Changing a minibinder against a TlpA family reductase

The target is a TlpA family protein disulfide reductase from Acidobacteriota.

Target sequence: MKLLASALLASSLLLTACERNVKPGQIGGVAPDFTVTDSDHSAKLSNFRGKVVVLNFWASWCGPCVAEMPSLQALQEQMPNIQVLAVSTDGDGDAYKRFLDKHRILFLTVRDAQQKSNALYGSYRFPETYIIDRKGVIRRKMIGPQEWTNPEMIDYLSKL

Starting minibinder sequence: DEELIEFLKQVIDVLEEFPDDPSKIRDIIRNFKRYFKLHHPDIRSKKVLKALKRIIRLLDNGDYDEAVEEMRELIRRLEASQ

The predicted pose of the binder on its target:
């Protein structure tokens, strides 16, 4: 009779060990929160709870980032109930603004001159994009440029 | 290794595309140093660590052509070990 109680306690302890092995910034984890502020915008990631967030890290020196911008802008236009949040690592604020004007960037982008937010995510090769669901959980990490208006991508984002 | 190779290629591309743009060069050098600071504890190869430290010294000295050559050599070694 006493041996059965001891076995049940041991089984319960083993079940708890595997639940939370997800590191911050990993798929299935809560997206690390941050605030970025530049002269034009201030954005806190956790303020977008209730929306699917497309968190995009980029820089004006990044040719592949520039290449995907038309489709990223079209995505935001086609899906106004999701939030594109682009975070630039450009150190020169005036050059950054001239770049946005030249390329007619209209989606929400905020310059993080201190590069704290991409460092928090370990993102130094651009573009890198995190798909964050309405509860703030990372569902996908995309490395490199994407065709954001691909029907499979639109369908995926609509179902989060 | 694949992530490091792609990162080094991106640094090379910026240095070669924007040789006369001081703000972009400063940005990519800062990005390199922060990448190194983040990943340094996880790099087990002493040869790779030495190469990365040499590249940083070349970048700090403004020796960009030599830094690019060291980055290309490091990429070749990493690709050969795959």
């Amino acid at each position: 009779m006493k041996l059965l109680a001891s076995a049940l306690l041991a089984s319960s302890l083993l079940l708890t060990a595997c639940e939370r092995n997800v590191k911050p910034g990993q798929i299935g984890g809560v997206a690390p929160d941050f605030t970025v502020t530049d002269s034009d915008h201030s954005a806190k990631l956790s303020n977008f709870r209730g929306k699917v967030v497309v968190l995009n890290f980029w820089a004006s020196w990044c040719g592949p980032c520039v290449a995907e911008m038309p489709s990223l802008q079209a995505l935001q236009e086609q899906m106004p109930n999701i939030q594109v949040l682009a975070v630039s690592t450009d150190g020169d604020g005036d050059a950054y603004k001239r770049f946005l004007d030249k390329h007619r960037i209209l989606f929400l982008t905020v310059r993080d001159a201190q590069q704290k937010s991409n460092a928090l995510y370990g993102s130094y090769r651009f573009p890198e994009t995190y798909i964050i669901d309405r509860k703030g959980v990372i569902r996908r990490k995309m490395i490199g440029p994407q065709e954001w208006t691909n029907p499979e991508m639109i369908d995926y984002l609509s179902k989060l | 290794d694949e992530e490091l190779i792609e990162f080094l290629k991106q640094v090379i591309d910026v240095l070669e595309e924007f040789p006369d743009d001081p703000s972009k060069i400063r940005d990519i050098i800062r990005n390199f140093k922060r990448y190194f600071k983040l990943h340094h504890p996880d790099i087990r190869s002493k040869k790779v660590l030495k190469a990365l430290k040499r590249i940083i010294r070349l970048l700090d000295n403004g020796d960009y052509d030599e830094a690019v050559e060291e980055m290309r050599e490091l990429i070749r070694r990493l690709e050969a070990s795959q």

All structures and changes in binding described here are computed predictions, not laboratory measurements.

1. The first variant makes the change Q10V, and the modelled interface deteriorates sharply. In the starting binder, Q10 on helix 1 lies against the target's W61 and hydrogen bonds to the backbone of target F126. With valine, the binder cannot be placed reliably, perhaps because a short, branched side chain cannot reach that surface.

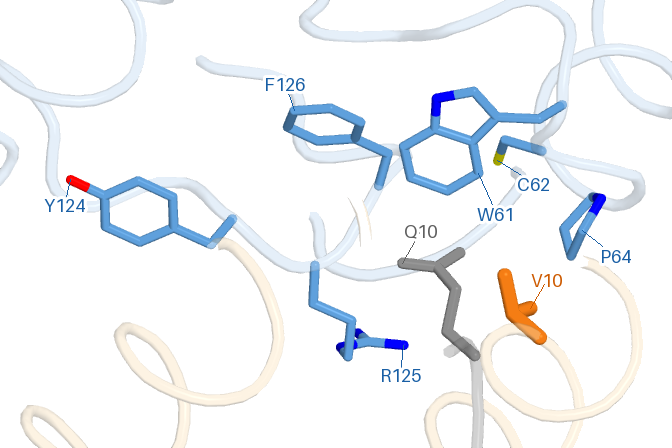
Q10V near target W61 and F126, with the old side chain in gray, the new one in orange and target residues in blue. Here and below, any dashes link polar atoms that lie close in one sampled model; the text goes by what most predictions agree on, which may be fewer bonds.

2. N31D, on helix 2, is predicted to be very damaging. Binder N31 rests on target Y124 and hydrogen bonds to its backbone, whereas the variant has no convincing binding orientation. Aspartate is similar in shape, so its negative charge or its inability to donate a hydrogen bond is the likely problem.

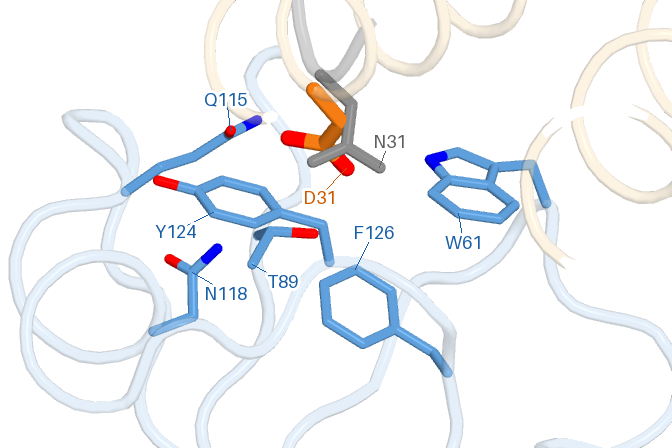
N31D laid onto the earlier design's pose, near target W61, Q115, Y124 and F126.

3. With E6D and D27W together, the modelled interface deteriorates badly. Binder E6 only grazes target R125, while binder D27 hydrogen bonds to the backbone of target G91, despite the like charge of target D90 nearby. The variant's placement is uncertain. Tryptophan may be too bulky beside this loop, but neither change is tested alone.

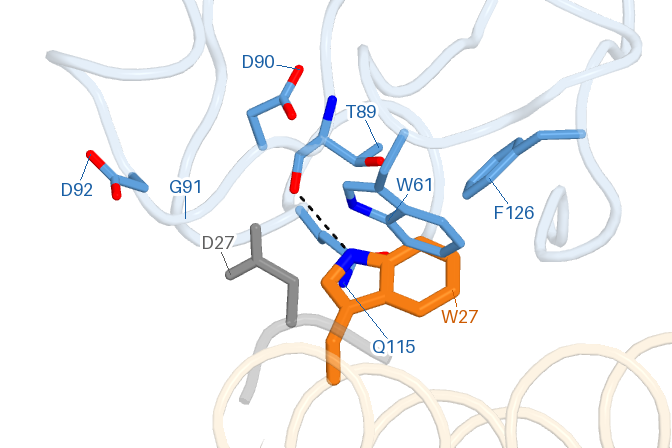
D27W beside target D90, G91 and D92.

4. R34L is predicted to be advantageous. On helix 2, arginine contacts target Y124 and hydrogen bonds to the backbone of target Q114. Leucine gives up that bond and nestles against target A119 and Y124, suggesting that this patch suits a compact hydrophobic group. Binder D27 also gains contact with target W61, and binder N31 with target Q115 and F126. This variant becomes the parent sequence, on which further changes are made.

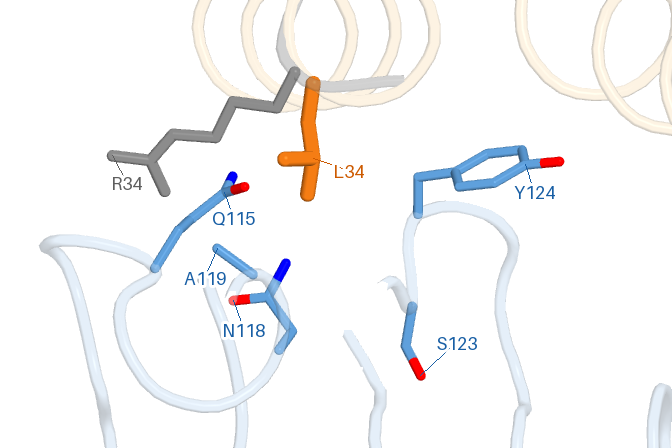
R34L near target Q115, A119 and Y124, with the old binder laid onto the new pose.

5. Pairing F18P with R30Q makes the modelled interface deteriorate steeply. The binder's loop residue F18 touches target W61, and proline does not. On helix 2, binder R30 leans on target Q115 and hydrogen bonds to the backbone of target A113, while the shorter glutamine merely brushes Q115. Either loss could contribute.

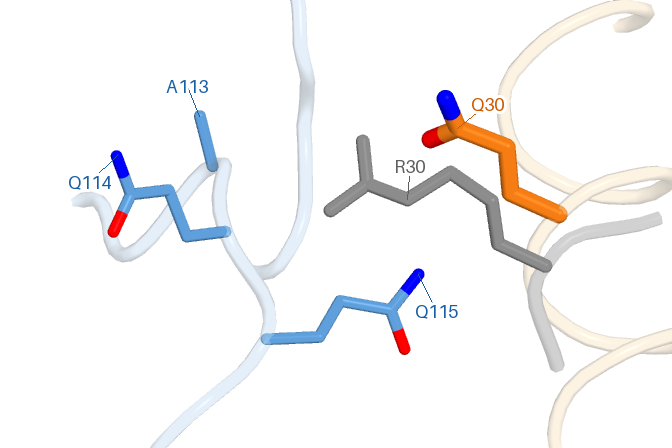
R30Q beside target A113, Q114 and Q115.

6. F18N on its own is predicted to be damaging. Asparagine makes no lasting contact where phenylalanine meets target W61, so the aromatic contact appears useful in this parent sequence.

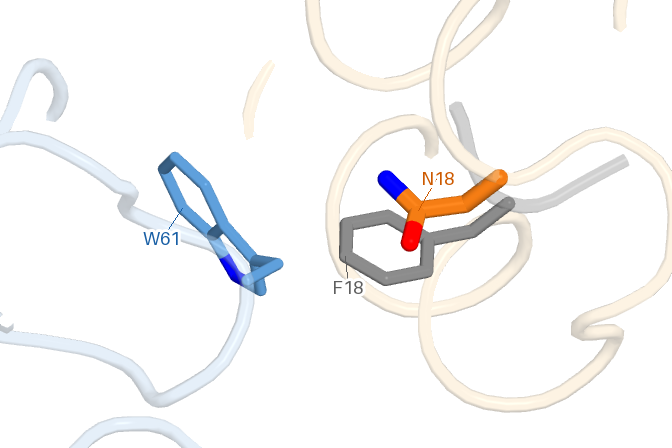
F18N beside target W61.

7. Y35F leaves the modelled interface essentially unchanged. Either ring on helix 2 sits against target Y124, which suggests that the binder's hydroxyl adds little. The parent sequence keeps Y35.

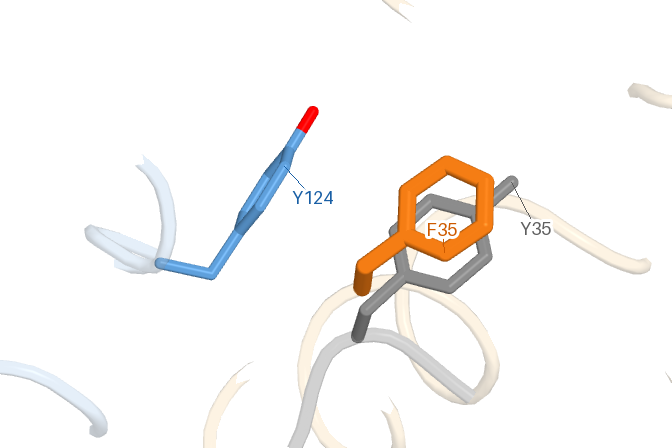
Y35F beside target Y124.

8. The combination of E3W and N31Y is predicted to be highly damaging. Tryptophan on helix 1 still touches target R125 but cannot form glutamate's salt bridge. Binder Y31 keeps the contacts with target W61, Y124 and F126, yet trades a hydrogen bond to target Q115 for one to the backbone of target R125. The lost charge pair, the larger ring or both may be responsible.

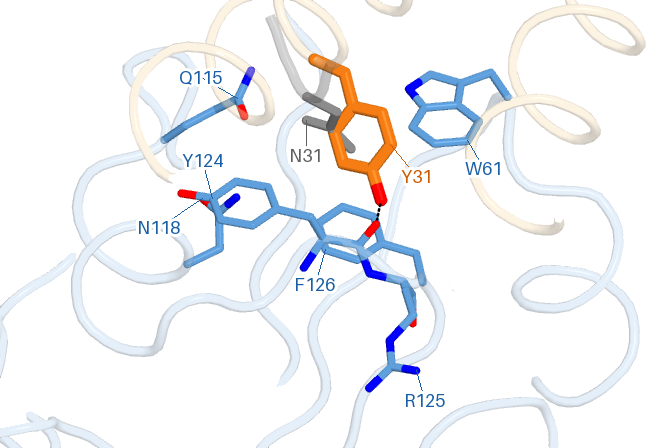
N31Y among target W61, Q115, Y124, R125 and F126.

9. Q10V returns, now in the parent sequence carrying L34, and the modelled interface again deteriorates severely. Glutamine's contacts with target W61 and F126 give way to a complex with no dependable arrangement. The gain on helix 2 evidently cannot compensate.

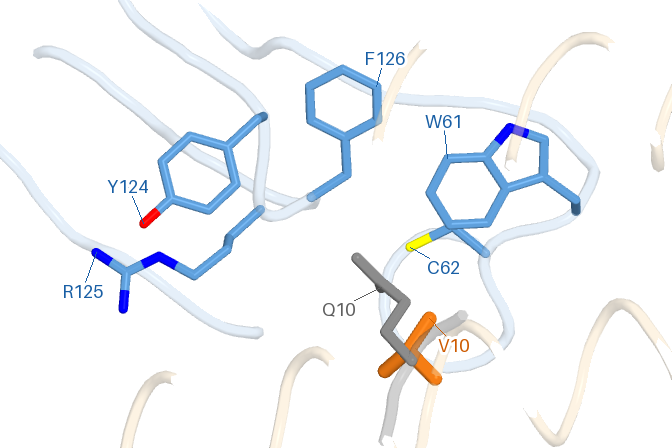
Q10V near target W61, R125 and F126.

10. Together, K24M and R30H are predicted to do heavy damage. Methionine on helix 2 preserves lysine's contact with target W61. Histidine loses the hydrogen bond to the backbone of target A113 and hardly reaches target Q115. As in variant 5, arginine's reach seems valuable, though the accompanying change prevents a firm conclusion.

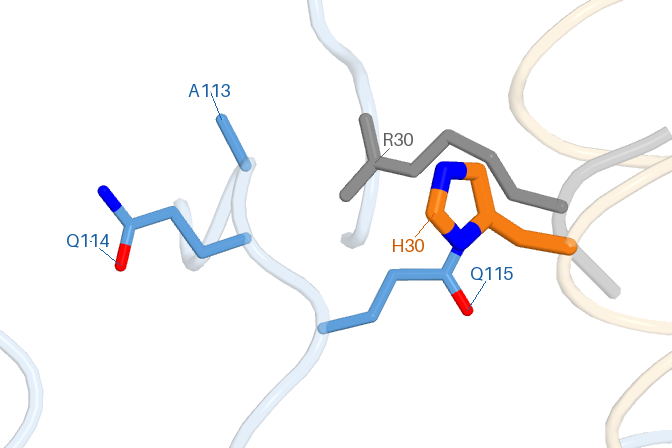
R30H beside target A113, Q114 and Q115.

11. With L34F, the modelled interface deteriorates greatly. Phenylalanine retains contact with target A119 but not Y124. Binder R30 and N31 lose interactions with target Q115, and binder F18 leaves target W61. The rigid ring probably fits poorly here and unsettles the surrounding interface.

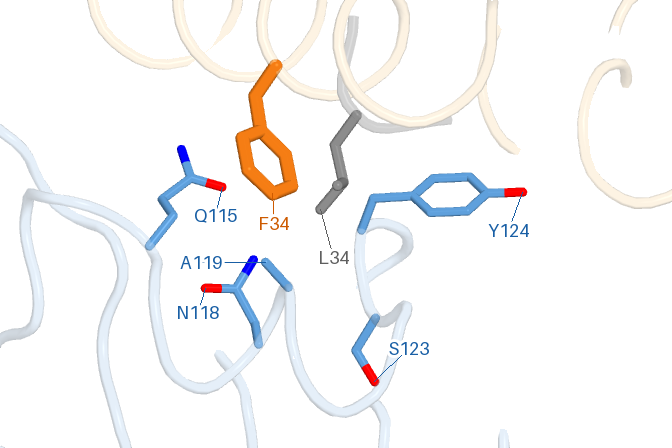
L34F near target Q115, A119 and Y124.

12. A variant carrying F7E and H39V is predicted to be damaging. Binder F7 on helix 1 spans target Y124 and R125, whereas glutamate touches only Y124, forming no salt bridge with the arginine. Valine on helix 2 drops histidine's contact with target Y124. New backbone hydrogen bonds elsewhere apparently do not make up for the thinner packing.

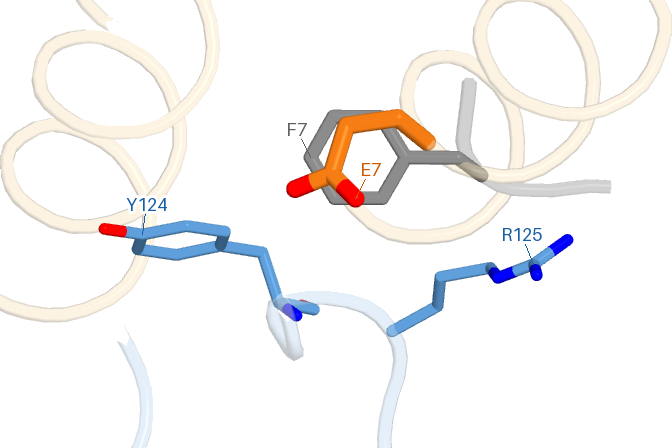
F7E beside target Y124 and R125.

13. Q10M plus Y35F is predicted to be tolerated, with no clear gain, and is not carried forward. Binder F35 still meets target Y124. Methionine stays against target W61 without the hydrogen bond to target F126. Set beside valine, this suggests that length and flexibility matter more at binder position 10 than the bond does.

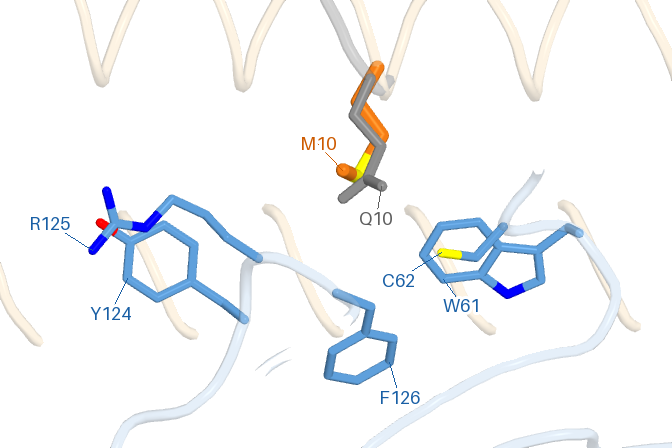
Q10M near target W61 and F126.

14. When N31H and L38A come together, the modelled interface improves greatly. Histidine retains asparagine's contacts with target W61, Y124 and F126, including hydrogen bonds to target Q115 and the Y124 backbone. Farther along helix 2, alanine touches target Y124 where leucine touches target G122, and binder E6 gains a salt bridge with target R125, although some packing is lost elsewhere. Histidine may fill its site better, or alanine may let the helix settle closer, but their effects cannot be separated. Both join the parent sequence.

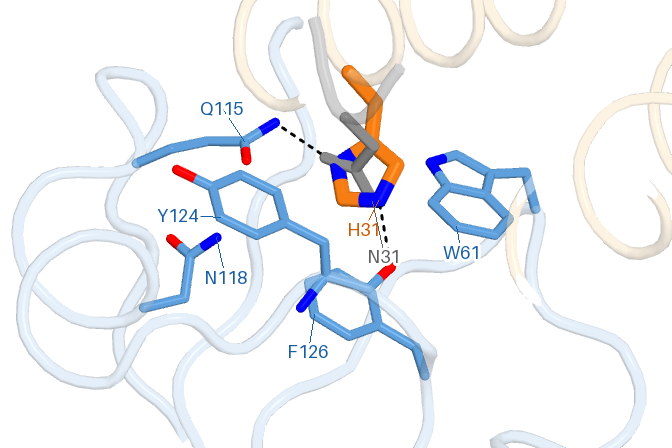
N31H among target W61, Q115, Y124 and F126.

15. F18N, repeated in this parent sequence, is predicted to be tolerated. Contact with target W61 disappears as in variant 6, but binder Q10 now gains packing against target F126, which may offset it. The cost of a change can depend on the rest of the binder. With no clear benefit from the swap, F18 stays.

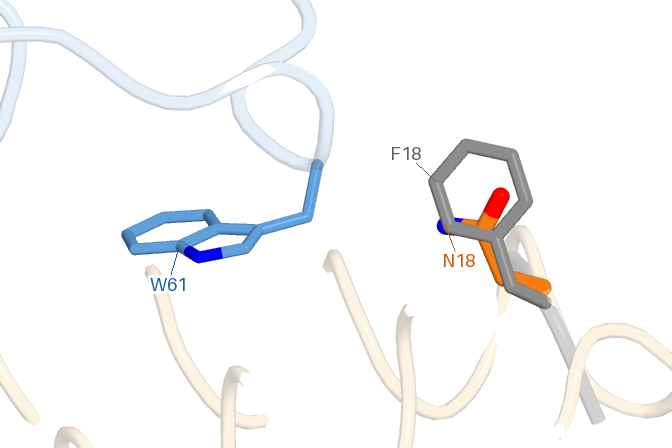
F18N beside target W61.

16. Q10N and V14Q, both on helix 1, cause a large deterioration in the modelled interface. Asparagine loses target W61 and only skims target F126. Binder Q14 keeps valine's contact with W61 and adds a hydrogen bond to the backbone of target G63, while binder E3 and E6 lose interactions with target R125. This fits a need for reach at position 10, though V14Q may share the blame.

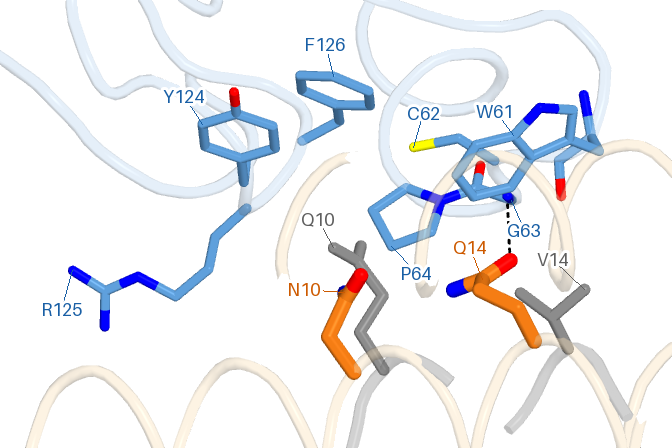
Q10N and V14Q near target W61, G63, R125 and F126.

17. The modelled interface holds steady with Q10M and D63E. Methionine lies against target W61, R125 and F126, plausibly replacing the hydrogen bond with broader packing. Binder position 63, in a loop, has no persistent target contact in either form. Neither change is kept.

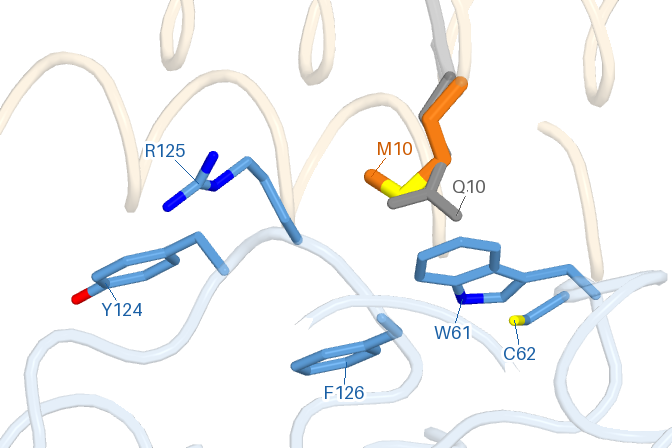
Q10M near target W61, R125 and F126.

18. I28M is predicted to be severely damaging. Isoleucine on helix 2 presses against target W61, which methionine scarcely contacts. Both are hydrophobic, so isoleucine's branched shape is probably what suits this spot.

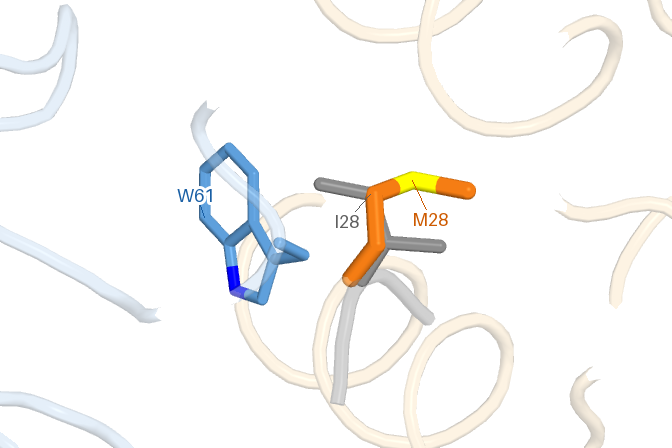
I28M beside target W61.

The best design overall is variant 14, which carries R34L, N31H and L38A. Its interface is confidently modelled and is predicted to be far better than that of the starting binder.

Final sequence: DEELIEFLKQVIDVLEEFPDDPSKIRDIIRHFKLYFKAHHPDIRSKKVLKALKRIIRLLDNGDYDEAVEEMRELIRRLEASQ

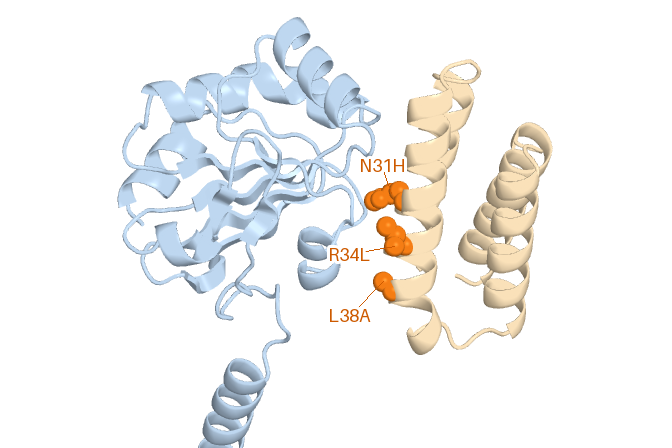
The final complex, with the target in pale blue, the binder in pale orange and side chains that differ from the start as orange spheres.

The predictions favor a binder whose helices cover the target's loop aromatics W61, Y124 and F126 and hydrogen bond to nearby backbone. Around target W61, they favor branched I28 and a long, flexible glutamine or methionine at binder position 10, with V14 and K24 alongside and F18 helping in some backgrounds. Binder F7, H39 and either tyrosine or phenylalanine at 35 cover target Y124.

At binder position 31, a modestly sized hydrogen bond donor appears best, especially histidine paired with alanine at 38. Position 34 prefers leucine to arginine or phenylalanine. The best design also keeps binder E3 and E6 against target R125, and binder D27 and R30 bonded to target backbone, although these positions are only tested in combination with others. The predictions argue against short side chains at binder position 10, aspartate at 31, methionine at 28 and a bulky ring at 34, and more tentatively against enlarging D27 or shortening R30.